# Substitutions in a minibinder against a GIY-YIG domain-containing protein

The target is a GIY-YIG domain-containing protein from Actinomycetota.

Target sequence: MPDPATYRPAPGSIPVEPGVYRFRDAHGRVIYVGKAKSLRSRLTSYFADVAHLHPRTRQMVTTAAKVEWTVVNTEVEALQLEYNWIKEFDPRFNVRYRDDKSYPALAVTLNEEFPG

Starting binder sequence: SALERLKKLVKMVLNGYLKGGQDEDEAIDLILQDLAEVFIIYRSQIEEIKRALRKAIEKVKSAKKLSIRYENGIAYIRFSPNIEIKFPVKKINQ

Modelled complex:
């Protein structure tokens, strides 16, 4: 089983700025795209305790062989680039949401009760 | 069951968030991914679900009371006795 430590970036090499990142498998395919308000904080979290990552995240990190990133100036730019890379690469570990066709608009409600 | 597994995964994310190991946006994204493994989530719902999740997790103090149920085409995610999200949705295995 691949060890993520073999491709883990040096923490000092990861910028603290916002950005978009992508994981690639050993064949060079992009398998996951994400965005972060701090690239250093987010990318470090993937490698700090791999055994206790969320199961989907752990499978992704242990399948990957490389991670790379692009710094952006704003969170809006991060969202746009993330969307574009997901459309371009169709990464298998990104969850795919259904496009609406004739499905009715669905409402989400938050219910709170405050005693007193 | 699929709902019990969903509950365990969401509880794991909430605990990571409450311990300070995950930021709020990461927690919201993970919960949404967990929901999408059980329910059919449409792109038009994403921002509304994210807003509701953000409001809920900012108020919750513990994951111990988390429960998830699905009745009559409606998913209910109860984060605490006073905090519940609900939305109409279909299960993937319908």
């Amino acid at each position: 089983m691949p060890d993520p430590a073999t491709y883990r970036p040096a923490p000092g090499s990861i910028p603290v700025e916002p950005g978009v990142y992508r994981f690639r498998d050993a064949h060079g395919r992009v398998i996951y795209v994400g965005k972060a308000k701090s690239l250093r904080s987010r990318l470090t979290s993937y490698f700090a305790d791999v055994a206790h990552l969320h199961p989907r995240t752990r499978q992704m990190v242990t399948t990957a062989a490389k991670v790379e990133w692009t710094v952006v100036n704003t969170e809006v730019e991060a969202l746009q680039l993330e969307y574009n890379w997901i459309k371009e690469f169709d990464p298998r570990f990104n969850v795919r949401y259904r496009d609406d066709k004739s499905y009715p608009a669905l409402a989400v409600t938050l219910n709170e009760e405050f005693p007193g | 069951s699929a709902l019990e597994r969903l509950k365990k995964l969401v509880k794991m994310v909430l605990n990571g968030y409450l311990k300070g190991g995950q930021d709020e946006d990461e927690a919201i994204d993970l919960i949404l991914q967990d929901l999408a493994e059980v329910f059919i989530i449409y792109r038009s719902q994403i921002e509304e679900i994210k807003r509701a999740l953000r409001k809920a997790i900012e108020k919750v103090k513990s994951a111990k009371k988390l429960s998830i149920r699905y009745e009559n085409g409606i998913a209910y995610i109860r984060f605490s006795p006073n905090i519940e999200i609900k939305f109409p949705v279909k299960k993937i295995n319908q």

All structures and binding effects are a prediction model's presumably reasonable guesses, not measurements.

## 1. I85M

Swapped into the starting design, I85M is predicted to impair binding. In binder strand 3, Ile85 only grazes target Val108, Thr109 and Leu110. Met85 rests against Leu110, and binder Asn82 gains a backbone hydrogen bond to target Glu113. These gains do not explain the decline. The starting design remains the parent, the best design so far.

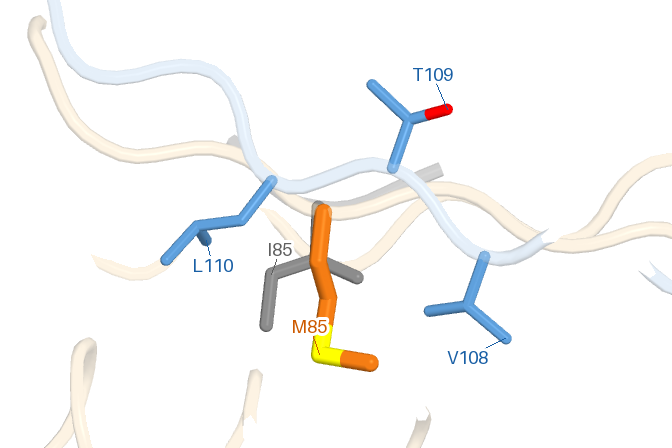
I85M beside target Val108, Thr109 and Leu110, with the old side chain gray, the new one orange and target residues blue. Here and below, any dashes link polar atoms that lie close in one sampled model; the text goes by what most predictions agree on, which may be fewer bonds.

## 2. L32M, E37Y, Y42S

With L32M, E37Y and Y42S, the binder's predicted hold loosens greatly. In the parent, Leu32 contacts target Tyr97, Glu37 forms a salt bridge with target Arg56, and Tyr42 lies against target Arg98, Asp100 and Tyr103. The mutant cannot be placed reliably. Losing the charge or the aromatic ring could be responsible.

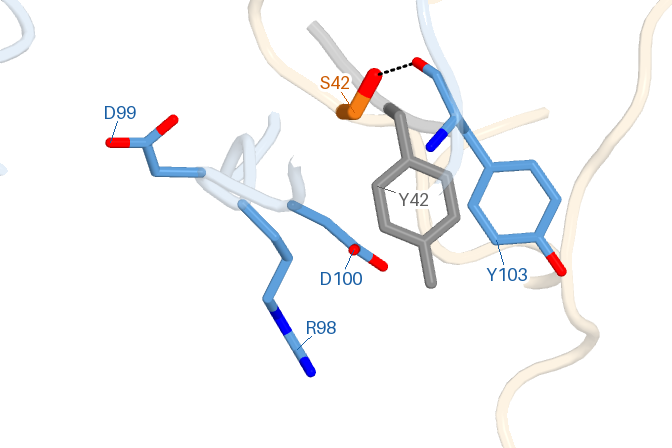
Y42S with target Arg98, Asp99, Asp100 and Tyr103.

## 3. E47L, K50E

The E47L/K50E mutant is expected to bind worse. Neither Glu47 nor Lys50, in binder helix 3, touches the target consistently in the parent, and the mutant's placement is uncertain, so the contacts offer no explanation.

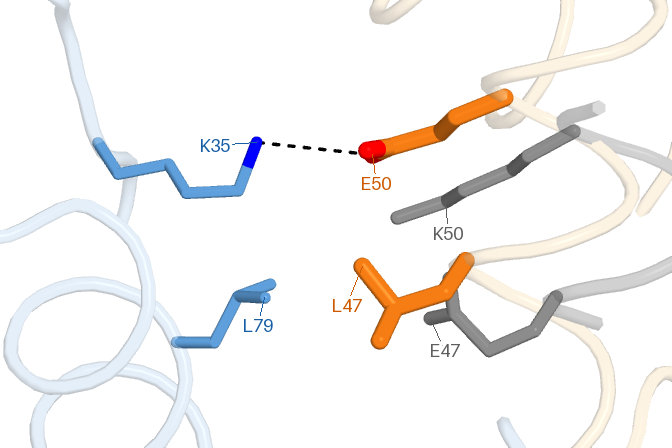
K50E and E47L with target Lys35 and Leu79.

## 4. Q22M, Q33E

Introduced into the parent, Q22M and Q33E boost predicted binding. Binder loop position 22 makes no lasting contact before or after. In helix 2, Glu33 keeps the glutamine's contact with target Val95 and adds a salt bridge to target Arg56. Binder Asn82 also gains a backbone hydrogen bond to target Glu113. Adding a complementary charge at the same side-chain length is the likely benefit, although Q33E is not tested alone. This mutant becomes the parent.

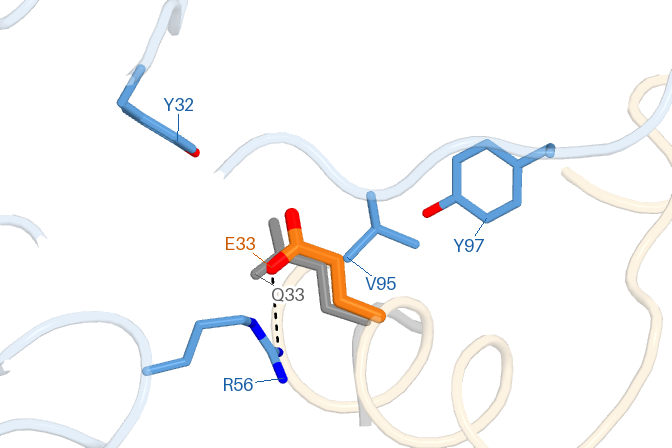
Q33E with target Tyr32, Arg56, Val95 and Tyr97.

## 5. I40K, Y42E, K55E

With I40K, Y42E and K55E, the modelled hold weakens sharply. The parent's loop residues Ile40 and Tyr42 both contact target Arg98, Tyr42 also meets target Asp100 and Pro104, and Lys55 in helix 3 leans on target Leu110. No dependable arrangement emerges for the mutant. Lys40 might repel Arg98, and Glu42 replaces a broad ring with a charge near Asp100.

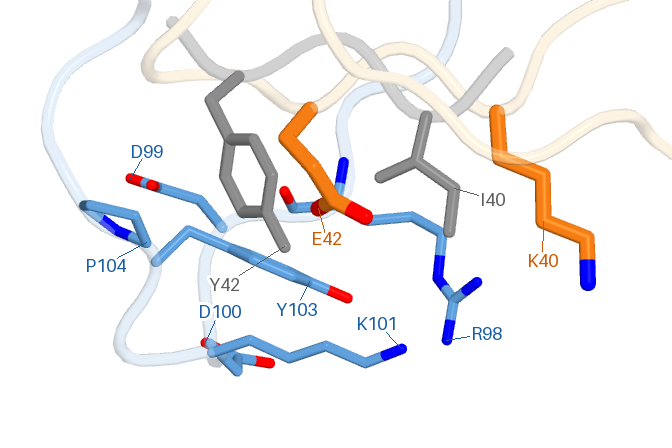
Y42E and I40K with target residues including Arg98, Asp100 and Pro104.

## 6. I41Q, Q45V, E48Y

The I41Q/Q45V/E48Y mutant is predicted to bind far worse. In the parent, loop residue Ile41 sits against target Tyr97 and shares a backbone hydrogen bond with target Arg98. In helix 3, Glu48 contacts target Val108, while Gln45 has no consistent partner. The mutant's position is unresolved, but a polar glutamine may suit the Tyr97 ring less than isoleucine does.

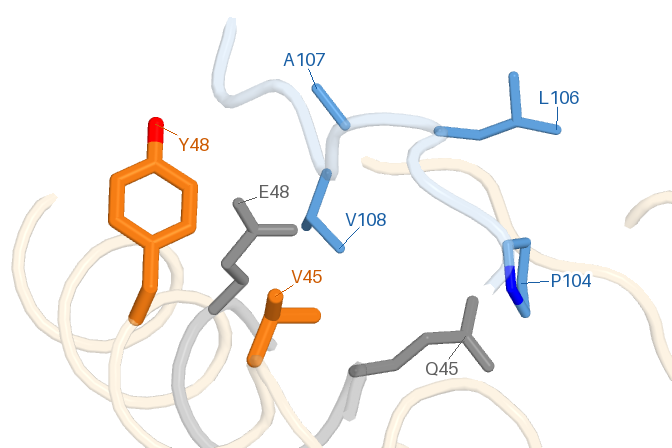
E48Y and Q45V, laid onto the parent's pose, with target Pro104, Leu106, Ala107 and Val108.

## 7. L9Y, D23P, I46Y

Swapped into the parent, L9Y, D23P and I46Y severely impair predicted binding. Beforehand, binder Leu9 in helix 1 touches target Pro55, Ile46 in helix 3 touches target Tyr97, and loop residue Asp23 has no stable contact. The mutant does not dock convincingly. The tyrosines may be too bulky, or proline may distort the loop.

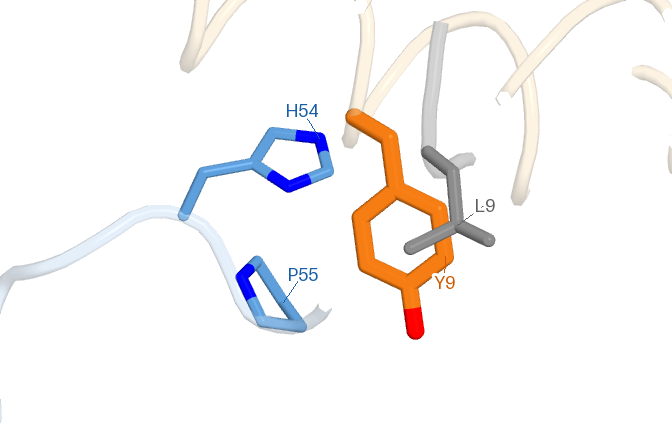
L9Y with target His54 and Pro55.

## 8. A36E, I46L

With A36E and I46L, the computed hold loosens markedly. Binder Ala36 in helix 2 and Ile46 both contact target Tyr97, and neither replacement keeps a steady partner. The binder shifts, gaining contacts with target Lys35, Arg42 and His54, but its Leu32 leaves Tyr97 and its Asp25 loses a salt bridge to target Lys37. The nonpolar cluster around Tyr97 appears sensitive to charge or shape.

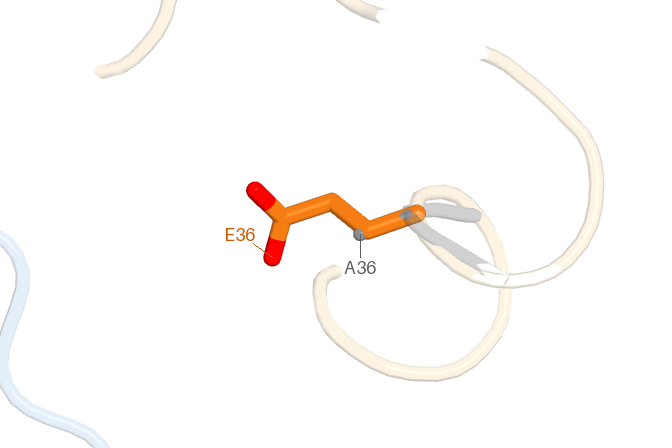
A36E, with the parent laid onto the new pose and no target residue close enough to draw.

## 9. E33D, E84D

The E33D/E84D mutant is expected to bind worse. Binder Asp33 retains target Val95 and hydrogen-bonds to target Tyr97, but lacks the Arg56 salt bridge. In strand 3, the backbone hydrogen bond from Glu84 to target Asn111 fades to a marginal contact, and binder Asn82 loses its bond to target Glu113. Both charges are preserved, which suggests that reach or strand geometry matters.

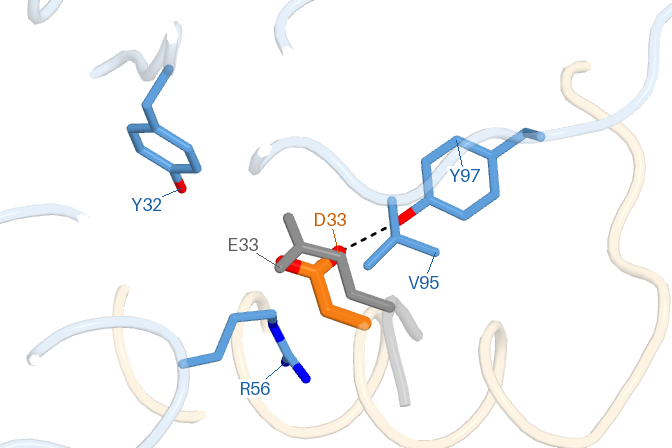
E33D with target Tyr32, Arg56, Val95 and Tyr97.

## 10. Y42I

On its own, Y42I greatly impairs predicted binding. Binder Tyr42 lies against target Arg98, Asp100 and Pro104, whereas the mutant has no reliable placement. Hydrophobicity alone seems insufficient here, and a flat ring probably fits this surface better than a branched side chain.

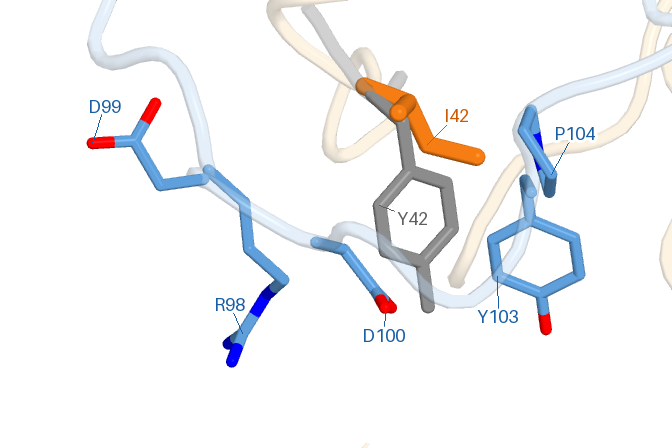
Y42I with target residues including Arg98, Asp100 and Pro104.

## 11. I85M

With I85M, now in the Q22M/Q33E parent, the predicted hold tightens. Binder Ile85 contacts target Leu110, while Met85 reaches target Val108. Binder Ala56 gains contact with Leu110, although Ser44 loses a hydrogen bond to target Asp100. Given the opposite result in mutant 1, the fit of the flexible methionine apparently depends on the surrounding sequence. This mutant becomes the parent.

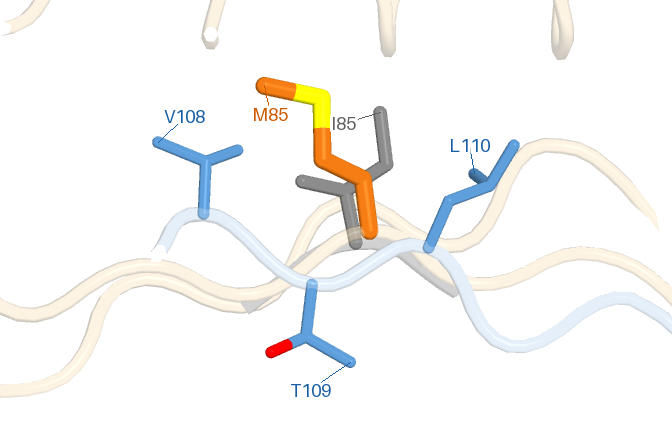
I85M with target Val108, Thr109 and Leu110.

## 12. R43Y, E47L

The R43Y/E47L mutant is predicted to bind far worse. Arg43, at the start of binder helix 3, contacts target Asp99 and shares a backbone hydrogen bond with target Arg98. Tyr43 keeps that bond and meets target Tyr83, Lys87 and Tyr97, while Leu47 reaches target Leu79. However, the binder shifts, and its Leu9 and Met12 leave target Pro55. The local gains may come at the expense of helix 1.

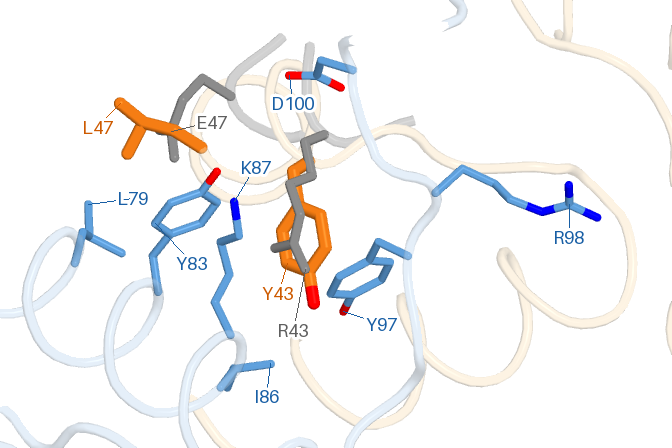
R43Y and E47L with target residues including Leu79, Tyr83, Lys87 and Tyr97.

## 13. R43Y, V60M, K91P

Introduced together, R43Y, V60M and K91P sharply reduce predicted binding. Of the parent residues, only Arg43 engages the target, at Arg98 and Asp99; Val60 and Lys91 lie in loops without steady partners. The mutant's placement is too uncertain to reveal a cause.

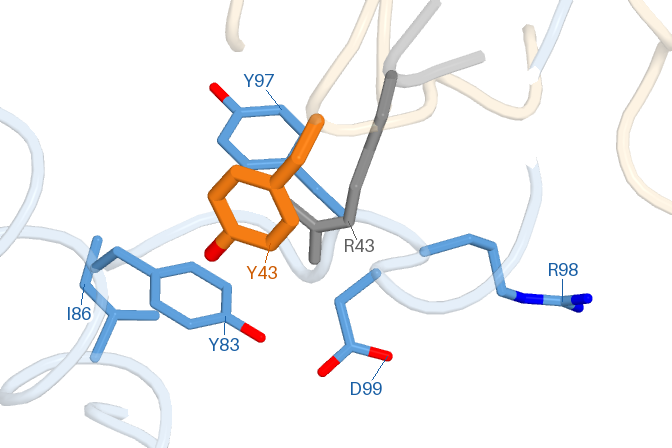
R43Y with target Tyr83, Ile86, Tyr97, Arg98 and Asp99.

## 14. M12E, E47L, K65G

With M12E, E47L and K65G, the modelled hold loosens greatly. Binder Met12 rests on target Pro55, but Glu12 does not. Binder Leu9 also loses target His54 and Pro55, and Asp25 loses target Lys37. Leu47 gains target Glu75 and Leu79, while loop position 65 stays unengaged. A carboxylate plausibly suits the nonpolar proline ring poorly, though its effect is not isolated.

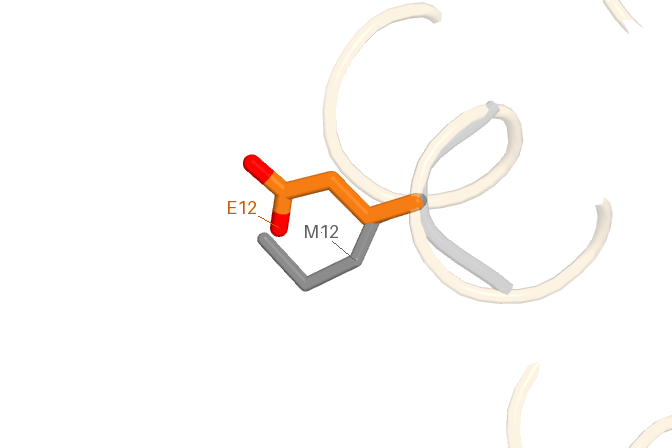
M12E, with the parent laid onto the new pose and no target residue close enough to draw.

## 15. R43Y

The R43Y mutant is expected to bind worse. Binder Tyr43 preserves the arginine's contacts and adds target Tyr83 and Tyr97. Elsewhere, binder Glu37 loses its salt bridge to target Arg56, Ala56 leaves target Leu110, and Lys50 approaches the like-charged target Lys35. These costs may outweigh the aromatic contacts in this sequence.

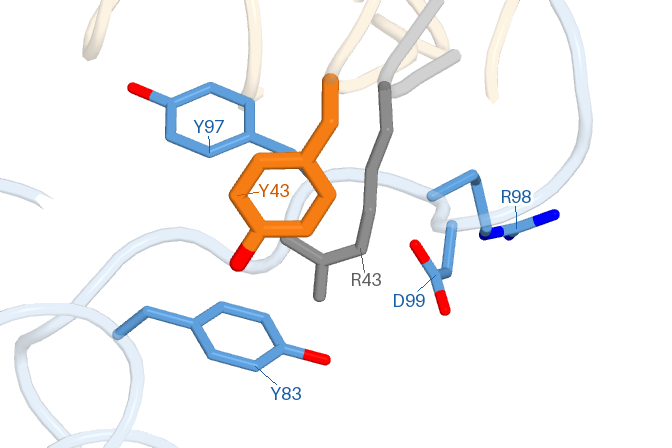
R43Y with target Tyr83, Tyr97, Arg98 and Asp99.

## 16. R43Y, K91P, I92H

Swapped into the parent, R43Y, K91P and I92H boost predicted binding. Binder Tyr43 again adds target Tyr83 and Tyr97, but this time Glu37 keeps its salt bridge. Binder Glu33 gains a hydrogen bond to target Tyr32, and Ala36 and Glu37 meet target Val95. Binder Leu30 loses a hydrogen bond to target Arg56, and Ala56 again leaves Leu110. Loop positions 91 and 92 have no steady contact before or after, so their benefit over R43Y alone is presumably indirect. All three substitutions are kept.

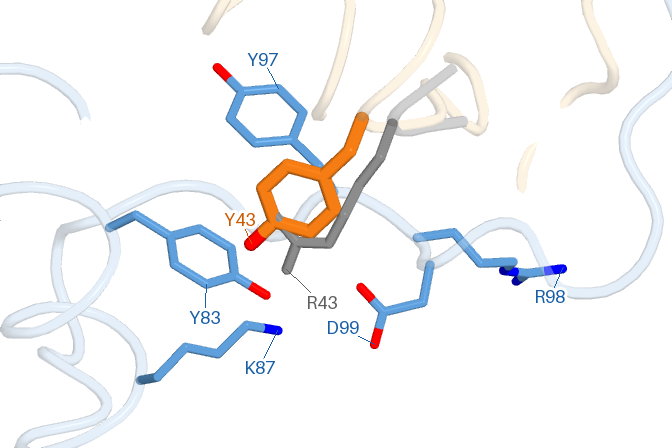
R43Y with target Tyr83, Lys87, Tyr97, Arg98 and Asp99.

## Final design and target preferences

Mutant 16 is the best design overall and is predicted to bind far better than the start. It carries Q22M, Q33E, R43Y, I85M, K91P and I92H.

Final binder sequence: SALERLKKLVKMVLNGYLKGGMDEDEAIDLILEDLAEVFIIYYSQIEEIKRALRKAIEKVKSAKKLSIRYENGIAYIRFSPNIEMKFPVKPHNQ

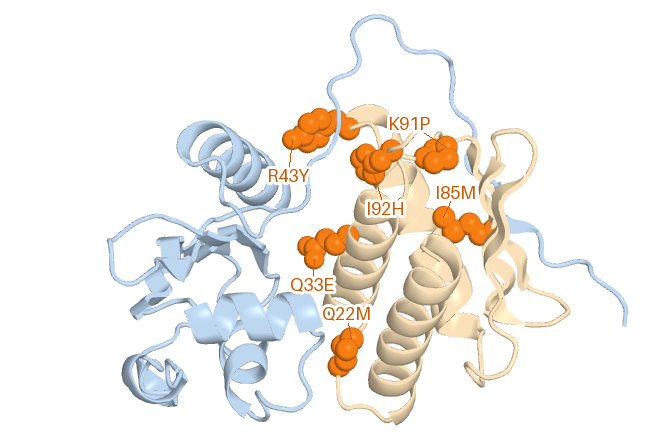
The final complex, with the target pale blue, the binder pale orange and side chains that differ from the start as orange spheres.

The predictions favor an acidic binder helix 2 facing the target's basic residues: Asp25 pairs with Lys37, Glu26 with Arg42, and Glu33, Asp34 and Glu37 with Arg56. They also favor nonpolar binder residues at 9 and 12 against target Pro55, a close fit of Leu32, Ala36, Ile41 and Ile46 around target Tyr97, and Tyr42 beside target Arg98. Backbone hydrogen bonds join binder positions 41 and 43 to Arg98, and 84 and 86 to target Asn111 and Thr109. Nearby, binder Ile49 and Phe87 provide nonpolar cover for target Val108.

Binder Met85 and Tyr43 are favored only in particular sequence backgrounds. The predictions argue against replacing Tyr42. Less certainly, because the substitutions come in groups, they also disfavor charges at binder positions 12, 36 and 40, tyrosine at 9 and 46, shorter acids at 33 and 84, and leucine at 47.